Variants of an antibody Fv designed against a DUF2849 domain-containing protein

The target was a DUF2849 domain-containing protein: MKLLTGNDLASGDVTWWTGAGWSRHVEDAVDVGEHGEATAREEEAARRVNGPYVIDATDTPEGPRPAHIKDRIRALGPTVRPDLTLKPADPNAGSWVI

The starting Fv, numbered sequentially along each of its heavy and light chains, was: VH: QVQLQESGPGLVKPSETLSLTCTVSGFSIDEGVIHWVRQAPGKGLEWLGVILYNGSHRYNTPFTSRLTISVDTSKNQFSLKLSSVTAADTAVYYCARLYYTALLHWGQGTLVTVSS VL: EIVLTQSPDFQSVTPKEKVTITCRASQSIGSNLHWYQQKPDQSPKLLIKHASILMSGIPSRFSGSGSGTDFTLTINSLEAEDAATYYCQQDYTYLPTFGQGTKLEIK

All structures and binding outcomes below were predicted in silico, and none was measured.

1. With light Y94K in place, the binder was predicted to hold the target far more loosely, so the starting Fv remained the working design. Light Tyr94, in CDR-L3, had hydrogen-bonded to target Trp17 and Thr39 and packed against both and Gly19. The variant could not be placed reliably, probably because a flexible lysine cannot replace both ring and hydroxyl.

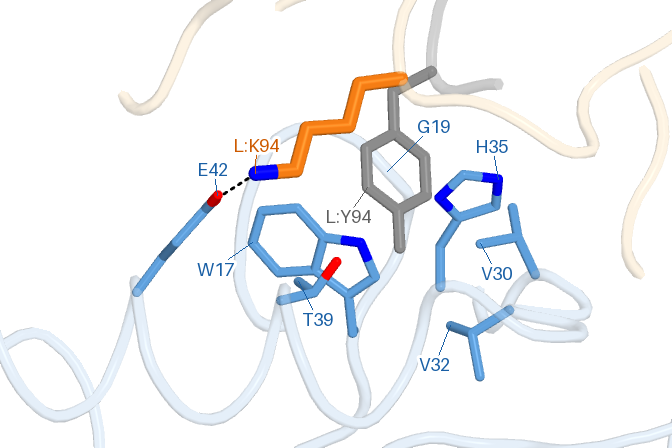
Light Y94K is shown with the old side chain in gray, the new one in orange, and target residues including Trp17, Gly19 and Thr39 in blue. Dashes in these pictures mark polar contacts in a single prediction; the description keeps to bonds found in a majority of the models.

2. Computationally, the binder carrying heavy L98K and light Y94T bound much less favorably than the working design, and neither mutation was kept. Heavy Leu98, in CDR-H3, had rested against target Asp28 and Val30. No dependable pose emerged. Burying a charge or losing the tyrosine's contacts could each have been responsible.

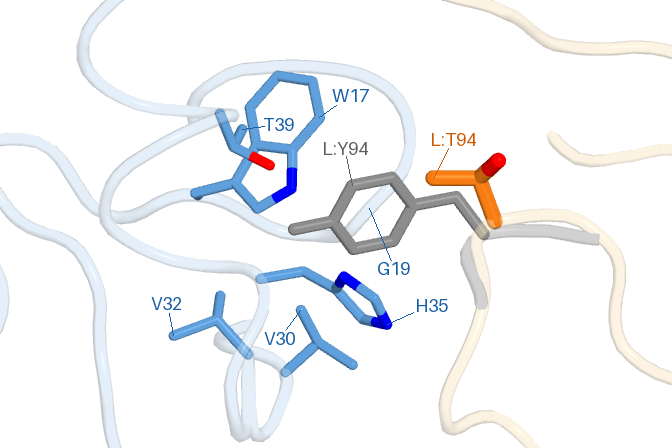
Light Y94T is shown with target Trp17, Gly19 and Thr39.

3. With light K49W, the binder was expected to bind less tightly, and the lysine was retained. This framework residue had formed a salt bridge with target Asp59. The variant's placement was uncertain, but a bulky, neutral indole cannot supply that charge pairing.

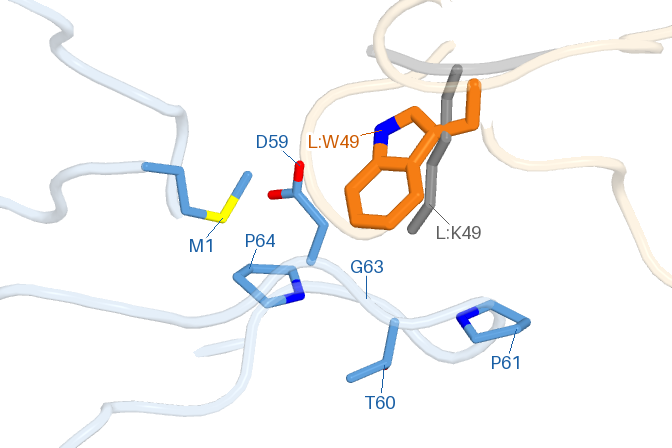
Light K49W is shown with target Asp59, Thr60 and Pro61.

4. Heavy R58Y seemed to hurt predicted binding severely and was discarded. Heavy Arg58, in CDR-H2, had donated a hydrogen bond to the backbone of target Gly19, in a loop. No trustworthy complex was obtained; a rigid tyrosine may have been unable to reach that carbonyl.

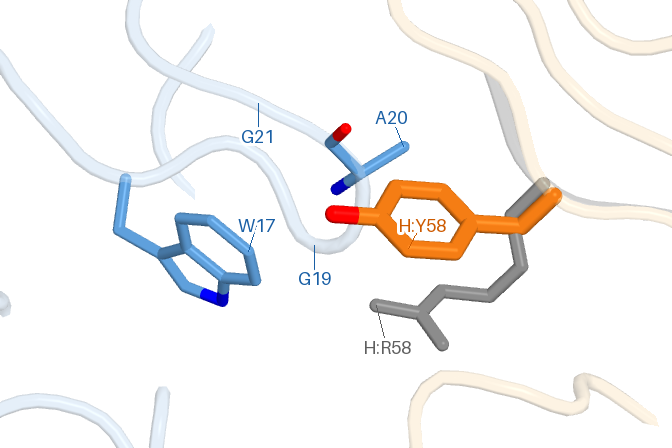
Heavy R58Y is overlaid on the earlier design's pose, near target Gly19 and Ala20.

5. Carrying heavy T101K, the modelled complex appeared far less stable, and the working design was unchanged. Heavy Thr101, in CDR-H3, had lightly brushed target Met1, Glu27, Ala29, Asp59 and Pro64. The variant had no well-defined binding mode, but these surroundings suggested too little room for a long, charged side chain.

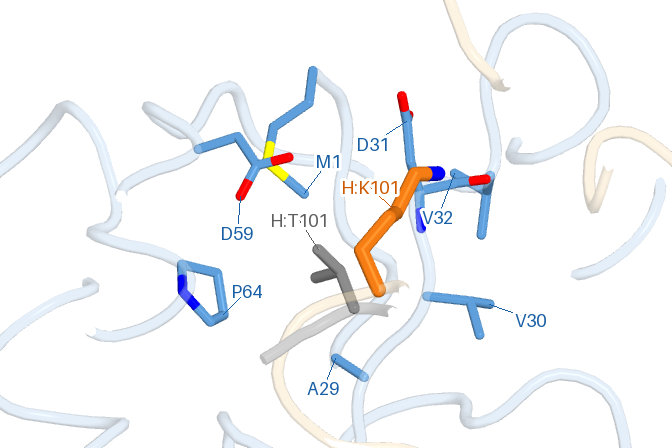
Heavy T101K is overlaid on the earlier design's pose, among target Met1, Ala29, Asp59 and Pro64.

6. With heavy Y99A, predicted binding weakened sharply, and the mutation was dropped. Heavy Tyr99, in CDR-H3, had lain against Glu27 in a target helix. Alanine gave no reliable pose, and its methyl group was presumably too short to preserve that packing.

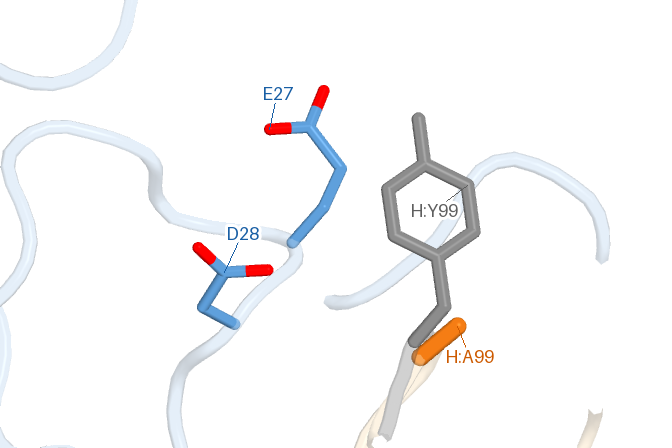
Heavy Y99A is shown with target Glu27 and Asp28.

7. Once heavy R58V was introduced, the binder was predicted to bind far more loosely, so arginine stayed. The variant could not be positioned with confidence. Valine's side chain cannot hydrogen-bond to the backbone of target Gly19, and together with step 4 this suggested a need for arginine's reach and donor groups.

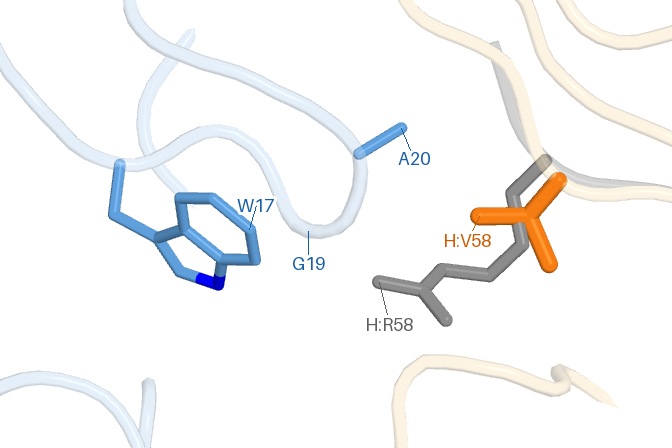
Heavy R58V is overlaid on the earlier design's pose, near target Trp17, Gly19 and Ala20.

8. Computationally, the binder carrying heavy S56M and heavy T101H compared very unfavorably with the working design, and both were set aside. Heavy Ser56, in CDR-H2, had only grazed target Ala20 and Gly21, and the variant's contacts could not be established. Crowding at heavy position 101 would agree with step 5, although the methionine may also have contributed.

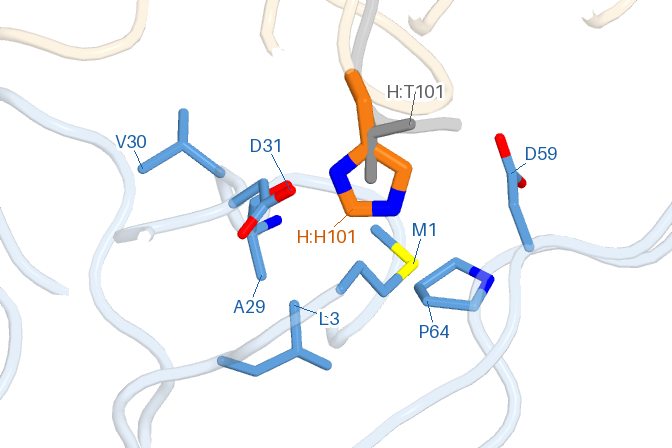
Heavy T101H is shown with target Met1, Ala29, Asp59 and Pro64.

9. With heavy V50M, the binder was expected to bind about as tightly, and valine was kept. Heavy Val50, in CDR-H2, had packed against target Ala20, whereas methionine reached Gly19 as well. The site apparently accommodated a longer nonpolar side chain without benefiting from it.

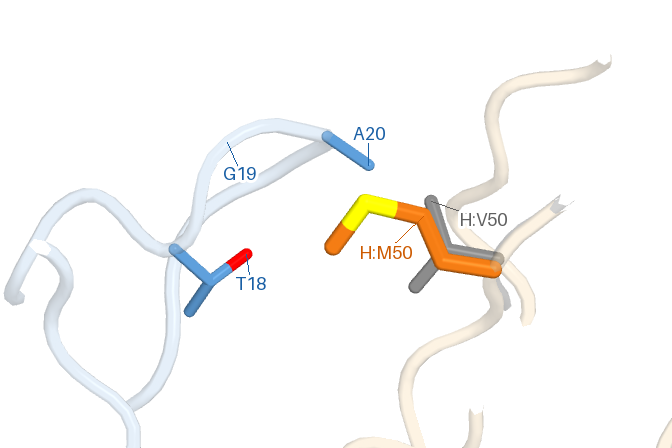
Heavy V50M is shown with target Thr18, Gly19 and Ala20.

10. Heavy Y53D seemed to impair modelled binding greatly and was not retained. Heavy Tyr53, in CDR-H2, had made only glancing contact with target Ser23 and Arg24, and the aspartate variant yielded no credible pose. These sparse contacts did not explain so large a loss.

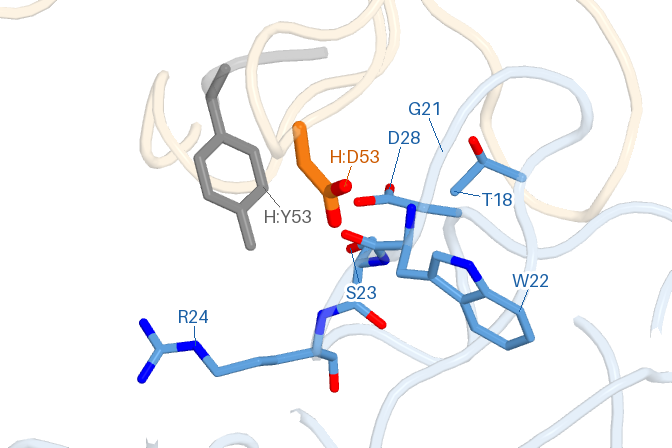
Heavy Y53D is overlaid on the earlier design's pose, near target Ser23, Arg24 and Asp28.

11. Carrying heavy S28G and heavy T101S, the modelled complex appeared more stable, and this variant became the working design. Heavy position 28, in CDR-H1, had no persistent target contact before or after. Heavy Ser101 hydrogen-bonded to the backbone of target Ala29, perhaps because losing threonine's methyl group let the hydroxyl approach.

Elsewhere, light Lys49 gained packing against target Pro61, light Ser56 a hydrogen bond to target Glu62, and light Tyr92 a backbone hydrogen bond to target His35. The salt bridge from heavy Asp30 to target Arg24 disappeared, as did packing of heavy Leu52 against target Thr18 and light Ile53 against target Asp59. Neither mutation was tested alone, so the gain belonged to the pair.

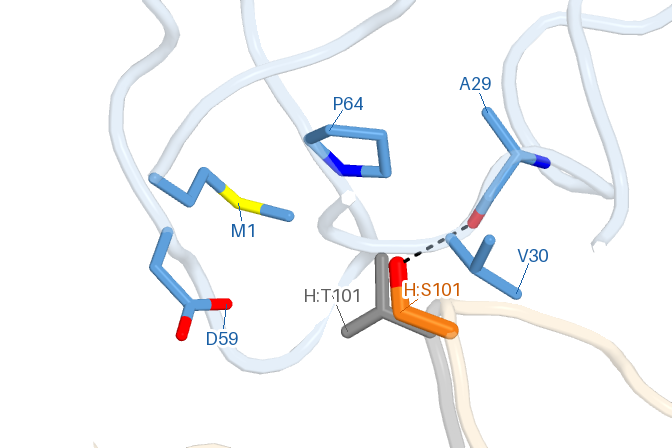
Heavy T101S is shown with target Met1, Ala29 and Val30.

12. With heavy Y99R, predicted binding improved, and the mutation joined the working design. Arginine preserved tyrosine's packing against target Glu27 and added a salt bridge to Asp28. Its long side chain probably supplied the surface that alanine had lacked, while its charge complemented this acidic patch.

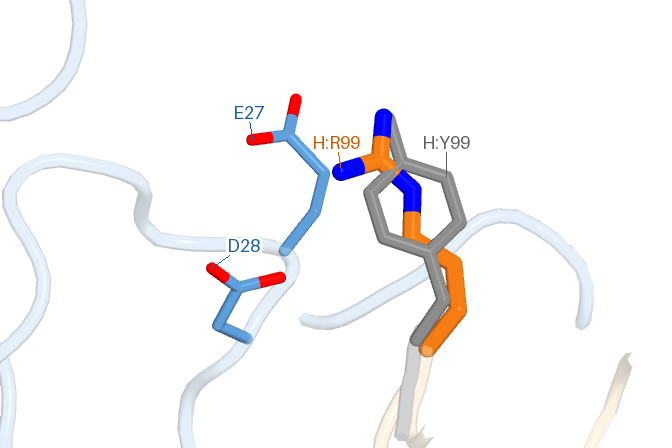
Heavy Y99R is shown with target Glu27 and Asp28.

13. Once heavy Y100F was introduced, the binder was predicted to bind more tightly, and the mutation was carried forward. At this CDR-H3 position, both residues made a backbone-to-backbone hydrogen bond with target Glu27 and packed against Glu27, Glu62 and Gly63. Light Tyr92 lost a hydrogen bond to target Glu34. The hydroxyl of heavy Tyr100 seemed dispensable, but the contacts did not account for the gain.

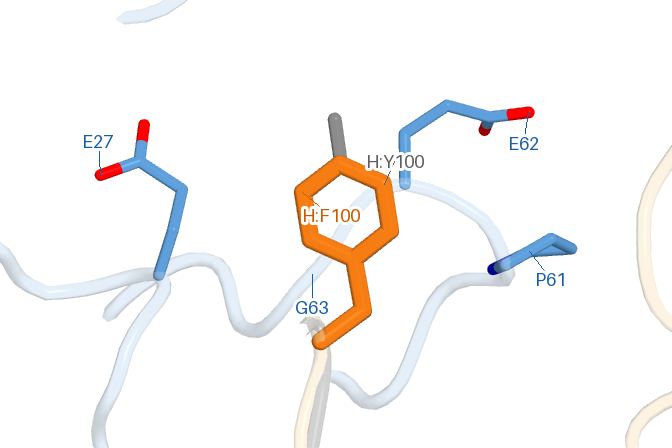
Heavy Y100F is shown with target Glu27, Glu62 and Gly63.

14. Computationally, the binder carrying heavy L98I bound much less favorably than the working design, so leucine remained. Leucine had packed against target Asp28 and Val30, whereas isoleucine merely skimmed Asp28. Because the two are similar in size and hydrophobicity, the position of the branch probably determined the fit.

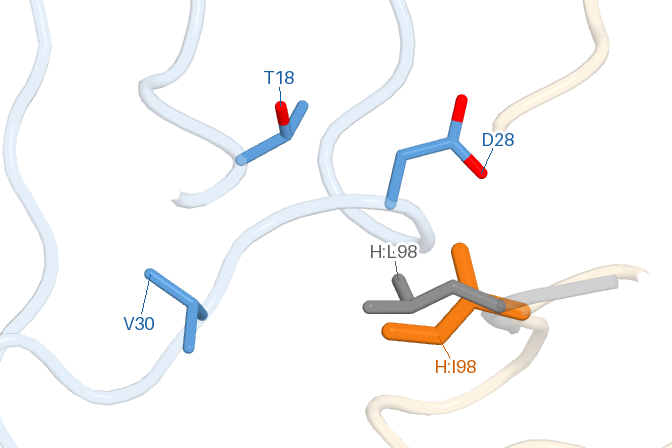
Heavy L98I is shown with target Thr18, Asp28 and Val30.

15. With heavy F100N, the binder was expected to bind about as tightly, and phenylalanine was kept. Asparagine retained the backbone bond with target Glu27 and the packing against Glu62 and Gly63, and added hydrogen bonds to the backbones of Pro61 and Glu62. Packing against target Glu27 was lost, along with the bond from heavy Ser101 to target Ala29. These changes may have offset one another.

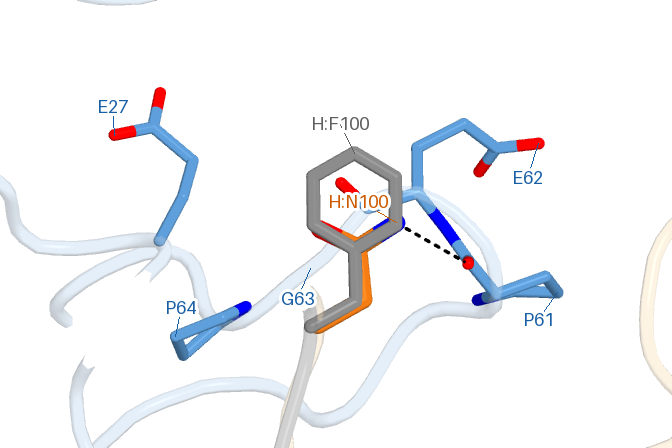
Heavy F100N is shown with target Glu27, Pro61, Glu62 and Gly63.

The best design of the series carried heavy S28G, Y99R, Y100F and T101S. It had a confidently modelled interface and was predicted to bind far better than the starting Fv. Its sequence was: VH: QVQLQESGPGLVKPSETLSLTCTVSGFGIDEGVIHWVRQAPGKGLEWLGVILYNGSHRYNTPFTSRLTISVDTSKNQFSLKLSSVTAADTAVYYCARLRFSALLHWGQGTLVTVSS VL: EIVLTQSPDFQSVTPKEKVTITCRASQSIGSNLHWYQQKPDQSPKLLIKHASILMSGIPSRFSGSGSGTDFTLTINSLEAEDAATYYCQQDYTYLPTFGQGTKLEIK

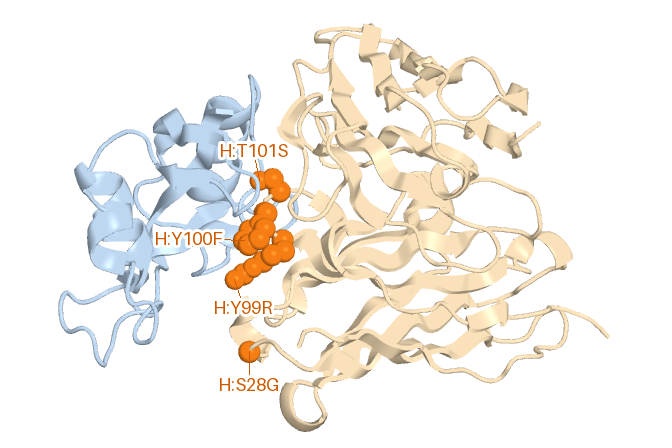
The final complex is shown with the target in pale blue, the binder in pale orange, and side chains differing from the start as orange spheres.

Against this target, the predictions favored a CDR-H3 fitted closely to target Glu27 through Val30. They preferred leucine at heavy 98 for its shape and arginine at heavy 99 for packing and charge. Phenylalanine and asparagine served comparably at heavy 100. A small hydroxyl-bearing residue appeared to suit heavy 101, although serine was assessed only alongside heavy Gly28.

Around this loop, the predictions favored keeping light Tyr94 against target Trp17 and Thr39, heavy Arg58 at the backbone of target Gly19, and light Lys49 opposite target Asp59. Heavy 50 accepted either valine or methionine. They disfavored long or bulky residues at heavy 101, isoleucine at heavy 98, truncation at heavy 99 and aspartate in place of heavy Tyr53. Sparse contact with the target did not mean that a position could be changed freely.